# Replacements in a nanobody against a Bacillaceae sulfurtransferase

The target is a sulfurtransferase from Bacillaceae, possibly a single domain of it.

Target sequence: MNFFCGLAVIILFISIYRRYFPVMGVPRAQHNQANNSAVIVDVRDYTMSSNSPVEGSVDLPVAYLTRQFRDISEKQVHLIVSDKLERNLGVRILQHNGFTVVGYTCMK

Starting nanobody, numbered sequentially along the chain: EVQLVESGGGLVQAGGSLGLSCSASGLTDSISYMGWYRQAPGKQREFVARIFSDGNTIYADTVKGRFTISRDNAKNTVYLQMNSLKPEDTAVYYCSSNLVGRGPYWGQGTLVTVSS

Co-folded model of the target and the binder:
Amino acid sequence: MNFFCGLAVIILFISIYRRYFPVMGVPRAQHNQANNSAVIVDVRDYTMSSNSPVEGSVDLPVAYLTRQFRDISEKQVHLIVSDKLERNLGVRILQHNGFTVVGYTCMK
Amino acid sequence: EVQLVESGGGLVQAGGSLGLSCSASGLTDSISYMGWYRQAPGKQREFVARIFSDGNTIYADTVKGRFTISRDNAKNTVYLQMNSLKPEDTAVYYCSSNLVGRGPYWGQGTLVTVSS
């Protein structure tokens, strides 16, 4: 069997899965309905968040989230995302670091 | 009430340098991060640089190596040193700041014009 071809296929499937498949247990909701103790975290790139800001949110793009999640003051988080990739990565990074993602809003 | 005041804008020749500062006042809690954005005529506001409370910095690719952001936490002031300026850097530069549950906050902007 060609080990390198099999590894490449596996890596490709993992990449596709991380990009497109929804994470379990994170419902789509409006961010103004997240009125328990959840903090709103906007993981869109800075251009999107600065031109279409969400009041009261922490703007922290997904590319920097792993290094800067300590700036998030609460353990419950509602996400603002622009696409499925940002949602999936944001949820996985936050859950890995002890946060609970209670919902998300998709905004462009 | 939170207020951000930018200063240091002006006219400079290409290749020159200019330093911007932004002072934040009216804060009751610690600022999580401060940063700079810019908006050229007819364009969307674009990200320039961010400094976090732990001192980590992020730069837009278009300014890496030429711009340096720094912060004086005791004064709630952020600085942007702009070197090797290009005409494409001409824009109104806005200071920004966020607190959890409040913001974003923006300054009024300071004009930087880079002549060729």

All structures and outcomes here are computed predictions, and none has been measured.

1. The first variant changes the binder's serine 32 to leucine in CDR1 and isoleucine 58 to asparagine in CDR2, and ranks far lower than the starting design, which remains the template. No reliable pose emerges. Ser32 has no steady contact to lose, whereas Ile58 packs against target Tyr64, a role a polar amide may fill poorly. Either replacement could be responsible.

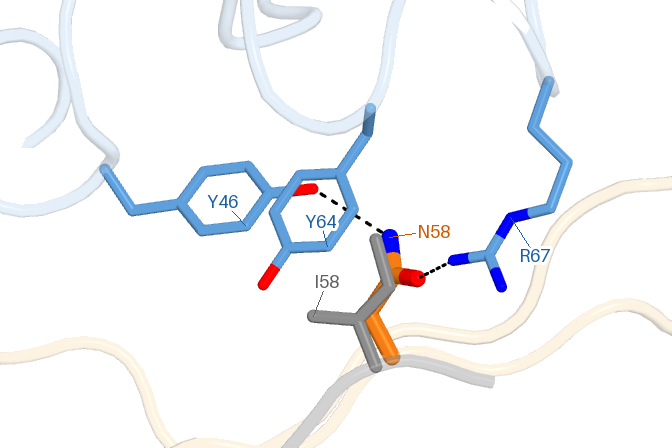
Isoleucine 58 to asparagine near target Tyr46, Tyr64 and Arg67, with the old side chain gray, the new one orange and target residues blue. Only one of the repeated predictions is pictured each time, with dashes for its possible hydrogen bonds; the discussion ignores those that don't recur across predictions.

2. Changing tyrosine 33 to phenylalanine in CDR1 is predicted to improve binding, and this variant becomes the template. Tyr33 packs on target Val58 and Asp59 and hydrogen-bonds to Asp59. Without the hydroxyl, the ring lies against Val58 and Asp71. Binder Arg50 loses its salt bridge to Asp59, while binder Ile58 gains packing on target Tyr46. Nonpolar fit seems to matter more here than the lost polar bonds.

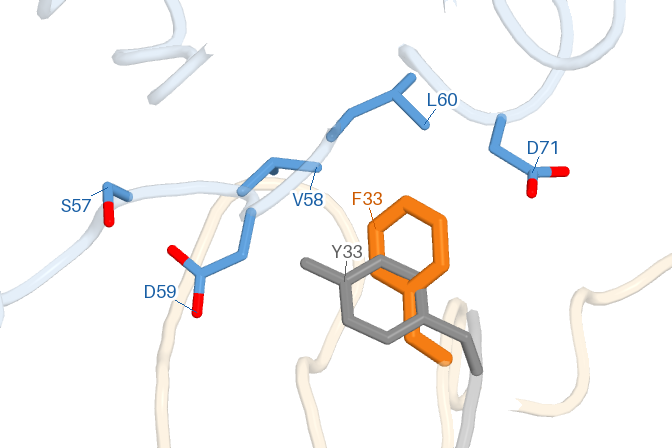
Tyrosine 33 to phenylalanine beside target Val58, Asp59 and Asp71.

3. With arginine 50 to lysine and aspartate 54 to glutamine, both in CDR2, the modelled interaction gets much weaker. Arg50 packs on target Tyr46 and bonds to the Asp59 backbone, while Asp54 only grazes Gln68. Lysine keeps the charge but lacks arginine's flat guanidinium group. With no credible pose to inspect, the cause is unresolved.

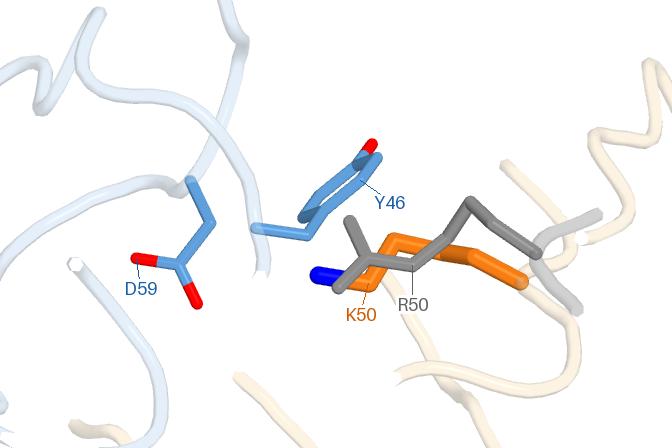
Arginine 50 to lysine near target Tyr46 and Asp59.

4. Serine 32 to glycine, together with proline 104 to glutamine in CDR3, ranks far higher and is carried forward. The pose shifts. Pro104 only brushes the target in the template, but Gln104 packs on target Val58 and hydrogen-bonds to the side chain and backbone of Asp59. In the binder, Tyr37 trades packing on target Tyr46 and Ser50 for a bond to Asp59, and the Phe33 backbone bonds to Asp71. Gly32 hardly touches the target, though its flexibility may ease the shift, so the credit belongs to the pair.

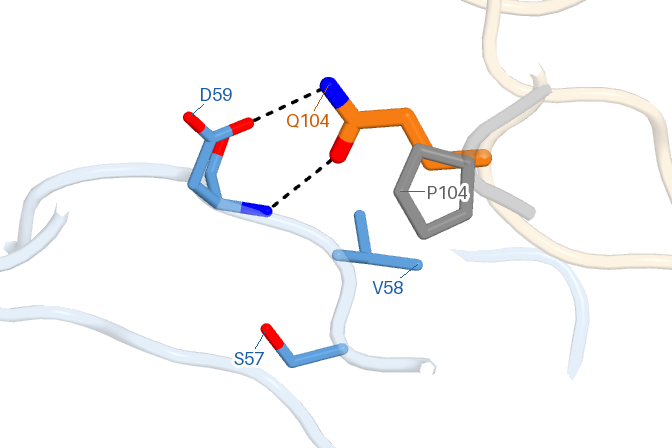
Proline 104 to glutamine by target Ser57, Val58 and Asp59, with the old binder laid onto the new pose.

5. Phenylalanine 52 to isoleucine in CDR2 is predicted to destabilize the complex greatly. The ring packs on target Leu60 and Gln68, whereas isoleucine leaves Leu60 and lies against Arg67 and Gln68. Neighbouring binder Asp54 loses its bonds to Arg67 and Gln68 and pairs with Arg70 instead. Hydrophobicity alone is apparently insufficient, and the ring's reach and flat shape probably count.

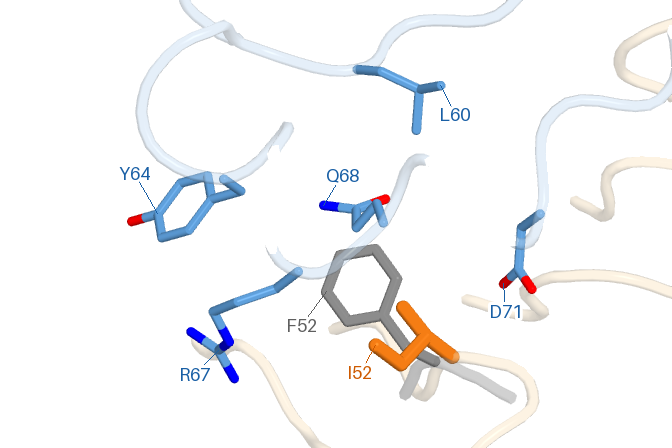
Phenylalanine 52 to isoleucine among target Leu60, Arg67 and Gln68.

6. Phenylalanine 33 to tyrosine, paired with asparagine 98 to leucine in CDR3, ranks lower than the template. Tyr33 regains a bond to the target Asp59 backbone. Leu98 keeps the packing on target Val58 but cannot make asparagine's hydrogen bond to the Asp71 backbone, and binder Gln104 slips off Val58. The result agrees with the earlier preference for phenylalanine, although leucine may contribute.

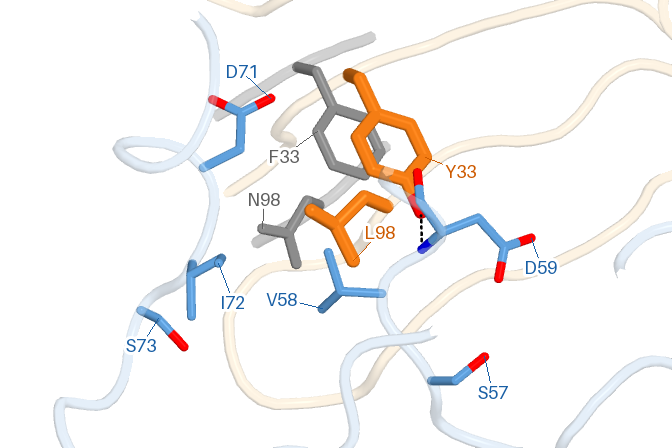
Phenylalanine 33 to tyrosine and asparagine 98 to leucine near target Val58, Asp59 and Asp71.

7. The next variant takes phenylalanine 33 to methionine and, in CDR2, asparagine 56 to serine, and is predicted to impair binding severely. Met33 still packs on target Val58, but the backbone bond to Asp71 disappears. Ser56 bonds to target Gln68 instead of resting on Arg67, and binder Asp54 loses its bonds to both. A flexible chain may seat CDR1 less well than a ring, or serine may unsettle CDR2.

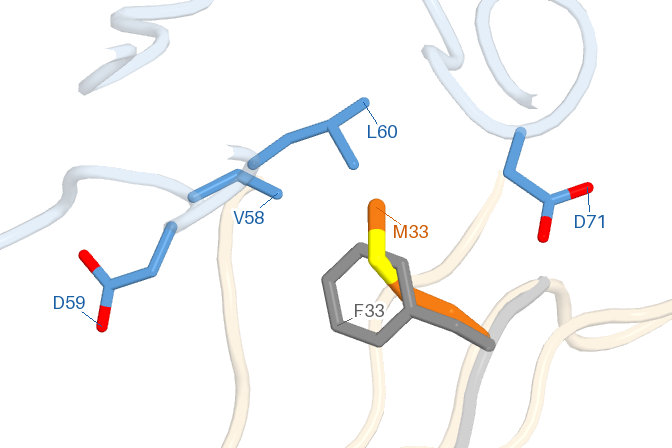
Phenylalanine 33 to methionine beside target Val58 and Asp71.

8. When glycine 32 goes to alanine and isoleucine 58 to threonine, the design ranks far lower. It has no dependable pose. Threonine keeps isoleucine's branching but offers less nonpolar surface to target Tyr46 and Tyr64, while alanine restricts a backbone that glycine leaves free. Either effect is plausible.

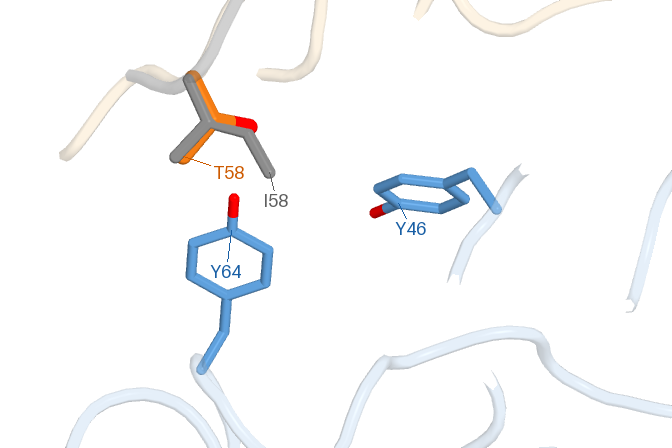
Isoleucine 58 to threonine near target Tyr46 and Tyr64, with the variant laid onto the earlier pose.

9. Valine 100 to proline in CDR3 leaves the ranking essentially unchanged, and the template stays. Valine packs on target Ser73, which proline only skims. That contact appears to contribute little, and the loop seems to tolerate a stiffer residue.

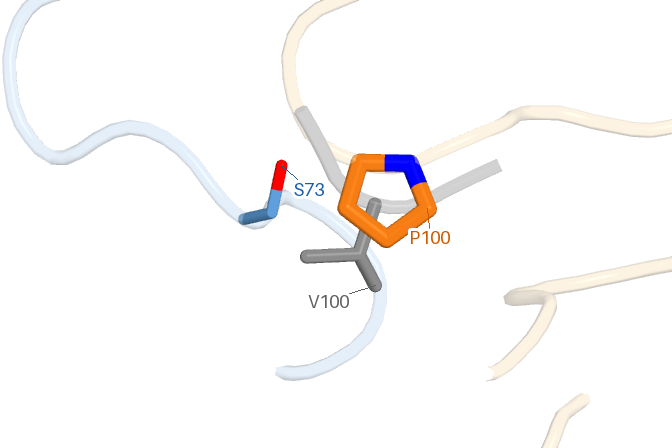
Valine 100 to proline next to target Ser73.

10. Combining glycine 32 to aspartate with isoleucine 58 to valine makes the modelled interaction far weaker. No convincing pose is found. Aspartate would put a negative charge near target Asp71, and valine, one carbon shorter than isoleucine, may not reach target Tyr46 and Tyr64 as well. The two effects cannot be separated.

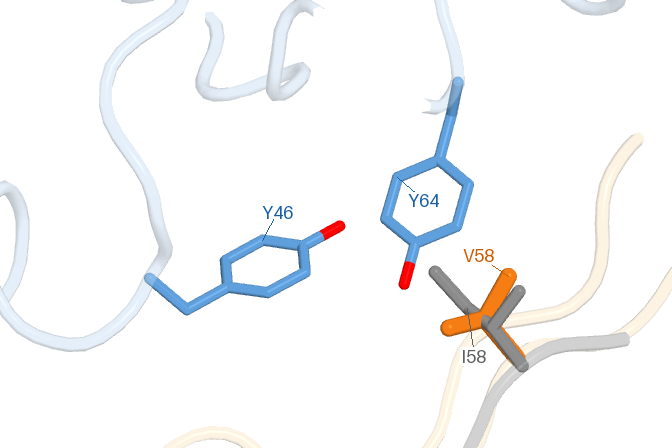
Isoleucine 58 to valine near target Tyr46 and Tyr64, with the variant laid onto the earlier pose.

11. Phenylalanine 33 to tyrosine with isoleucine 58 to asparagine ranks far below the template. Again the binder has no settled pose. Tyr33 is compatible with a defined complex in the starting design and in variant 6, so suspicion falls mainly on Asn58, which removes nonpolar packing against target Tyr46 and Tyr64.

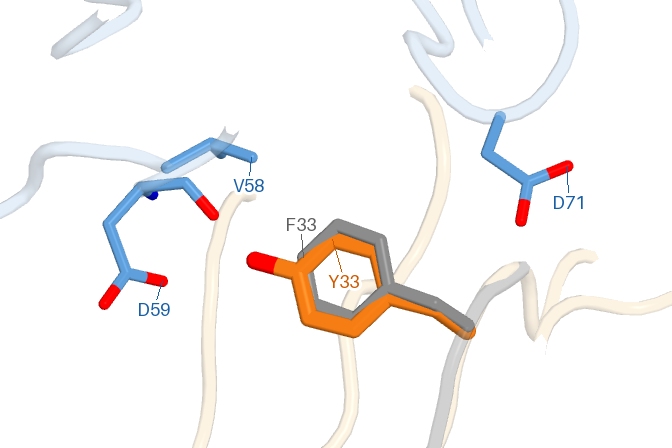
Phenylalanine 33 to tyrosine near target Val58, Asp59 and Asp71, with the variant laid onto the earlier pose.

12. Aspartate 29 to serine in CDR1, along with arginine 50 to valine, is predicted to stabilize the complex, giving a new template. Position 29 has no steady contact either way. In the outgoing template, Arg50 packs on and bonds to target Tyr46 and forms a salt bridge with Asp59, whereas valine scarcely reaches Tyr46. Binder Gln104 now packs on Asp59 and keeps only the bond to its backbone. The contacts do not explain the gain, though confining a long, charged side chain may cost more than its bonds return.

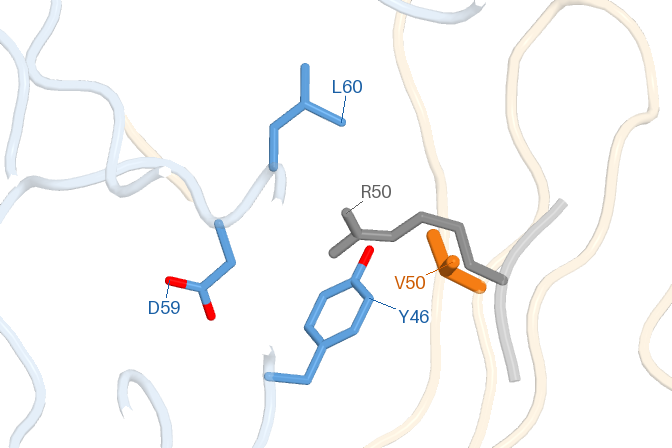
Arginine 50 to valine near target Tyr46, Asp59 and Leu60.

13. Isoleucine 31 to valine in CDR1 and asparagine 98 to lysine together rank about level with the template, which is kept. Position 31 loses only faint contact with target Arg70 and Asp71. Lys98 gives up the bond to the Asp71 backbone but packs on Val58 and forms a salt bridge with Glu74. One polar contact may simply offset the other.

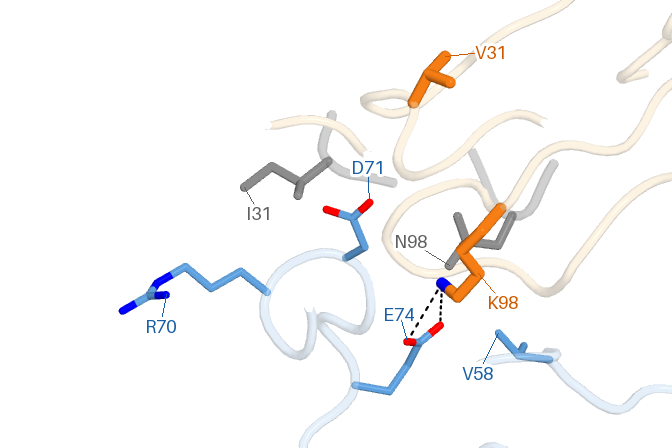
Asparagine 98 to lysine and isoleucine 31 to valine near target Val58, Arg70, Asp71 and Glu74.

14. With phenylalanine 52 to leucine and, in CDR3, glycine 103 to glutamine, predicted binding is greatly impaired. Leu52 packs on target Tyr64 and Gln68, abandoning Leu60 and Asp71, and the backbones of binder Phe33 and Ser53 lose their bonds to Asp71. Position 103 remains in only light contact. As in variant 5, losing the ring is the likelier cause.

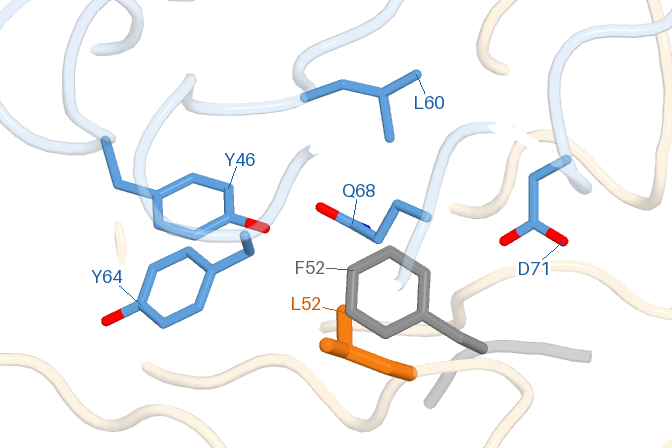
Phenylalanine 52 to leucine among target Leu60, Tyr64, Gln68 and Asp71.

15. Phenylalanine 52 to asparagine and the adjacent serine 53 to lysine send the design far down the ranking. No trustworthy pose remains. Asparagine lacks the ring that covers target Leu60, Gln68 and Asp71. Lysine complements the charge of Asp71 but may be too long to reproduce serine's close hydrogen bonding to it.

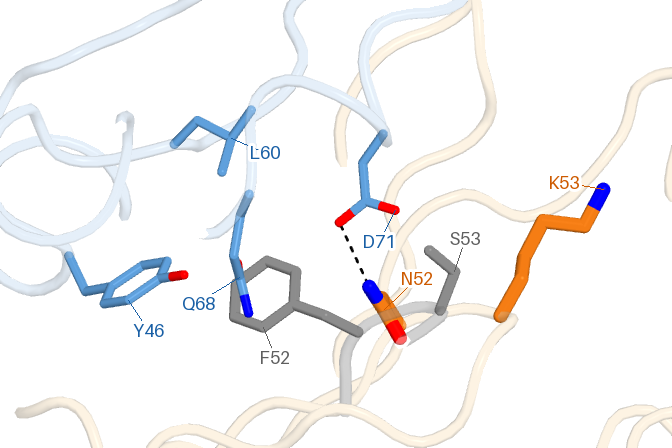
Phenylalanine 52 to asparagine and serine 53 to lysine near target Leu60, Gln68 and Asp71.

16. Taking valine 50 to arginine and, in CDR3, arginine 102 to tyrosine makes the modelled interaction weaker. Arg50 recovers its contacts with target Tyr46 and Asp59, salt bridge included. Tyr102 has no steady contact, whereas Arg102 bonds to the target Asn36 backbone. The outcome fits variant 12 in favoring valine, but neither variant tests position 50 alone.

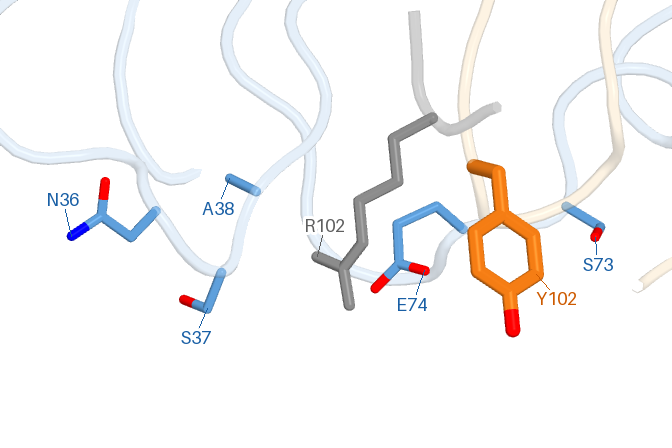
Arginine 102 to tyrosine near target Asn36, Ser37 and Glu74.

17. On its own, glycine 32 to histidine is predicted to destabilize the complex. Where glycine hardly touches the target, histidine packs on target Val58, Leu60 and Asp71 and bonds to Asp59 and Asp71. The pose shifts, however: binder Phe33 leaves Val58 and Asp71 for Tyr46, and binder Tyr37 loses its bond to Asp59. Histidine seems to win its contacts by displacing a better arrangement.

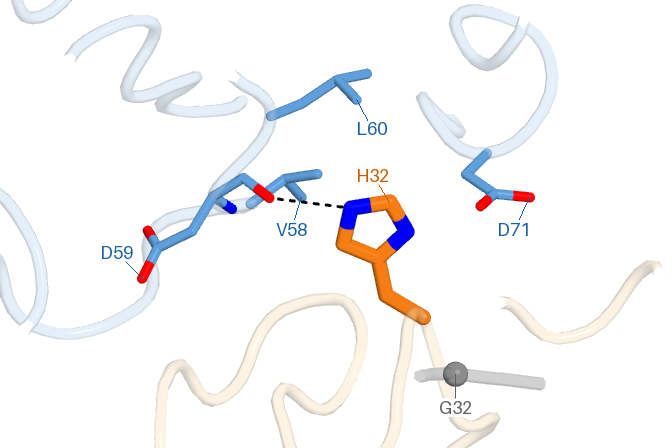
Glycine 32 to histidine among target Val58, Asp59, Leu60 and Asp71, with the old binder laid onto the new pose.

18. Aspartate 54 to threonine with glycine 103 to methionine makes no appreciable difference to the ranking and is not carried forward. Thr54 forfeits the salt bridge to target Arg67 but still bonds to Gln68 and also packs on it. Met103 adds packing on target Gly56. The salt bridge looks dispensable, unless the new packing compensates for it.

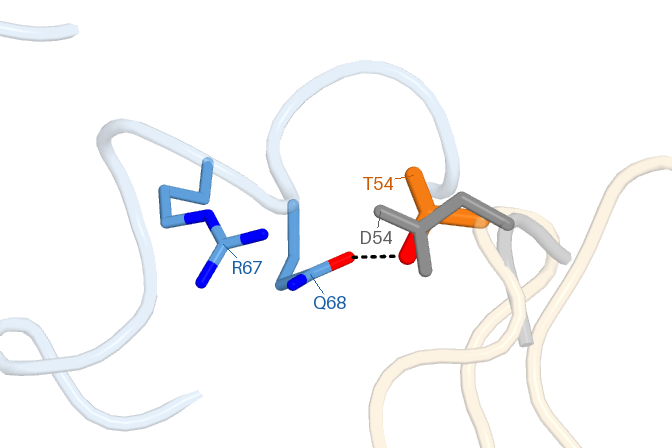
Aspartate 54 to threonine beside target Arg67 and Gln68.

19. Phenylalanine 52 to serine plus asparagine 56 to arginine is predicted to impair binding heavily. The complex has no reliable pose. Serine is too small to cover target Leu60, Gln68 and Asp71, and Arg56 would bring a positive charge to the spot where asparagine rests on target Arg67. Both could contribute.

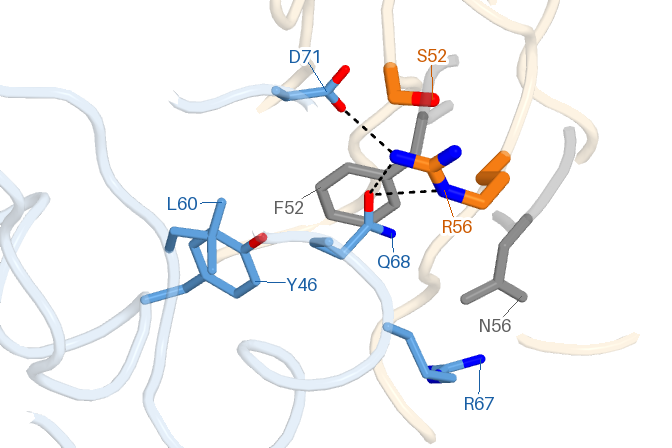
Phenylalanine 52 to serine and asparagine 56 to arginine near target Leu60, Arg67, Gln68 and Asp71.

The best design is variant 12, which ranks far higher than the start and has a confidently predicted interface. It carries aspartate 29 to serine, serine 32 to glycine, tyrosine 33 to phenylalanine, arginine 50 to valine and proline 104 to glutamine.

Final sequence: EVQLVESGGGLVQAGGSLGLSCSASGLTSSIGFMGWYRQAPGKQREFVAVIFSDGNTIYADTVKGRFTISRDNAKNTVYLQMNSLKPEDTAVYYCSSNLVGRGQYWGQGTLVTVSS

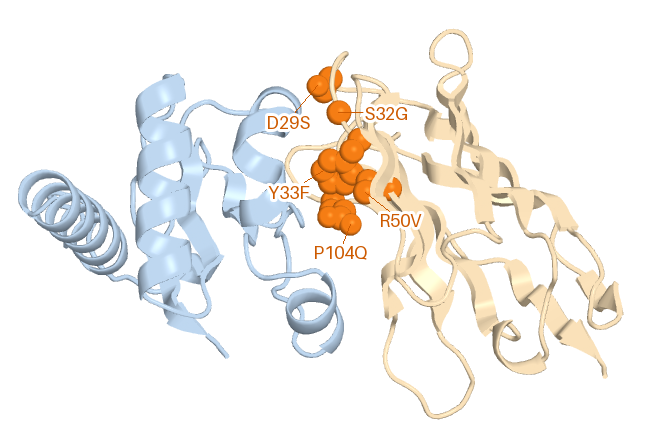
The final complex, with the target pale blue, the binder pale orange and side chains that differ from the start as orange spheres.

Against this target, the predictions favor a nonpolar core in the binder: phenylalanine at 33 on target Val58, phenylalanine at 52 across Leu60, Gln68 and Asp71, and isoleucine at 58 on Tyr64. Both phenylalanines are supported by single replacements, while the case for Ile58 rests on paired ones. Framework Phe47 packs on target Tyr46 but is untested.

Around that core, the favored design uses neutral hydrogen-bonding groups against the target's aspartates, with binder Gln104 and Tyr37 at Asp59, and Ser53, Asn98 and the Phe33 backbone at Asp71. It keeps glycine at 32 and valine at 50, although each arrives with a second replacement. Binder positions 31, 54, 98, 100 and 103 appear to tolerate some change.

The predictions argue against removing the ring at 52, shortening position 58 or making it polar, restoring the hydroxyl at 33 and adding bulk at 32. Extra hydrogen bonds and salt bridges do not reliably raise the ranking, and appear a poor trade when they disturb the packing of the phenylalanines.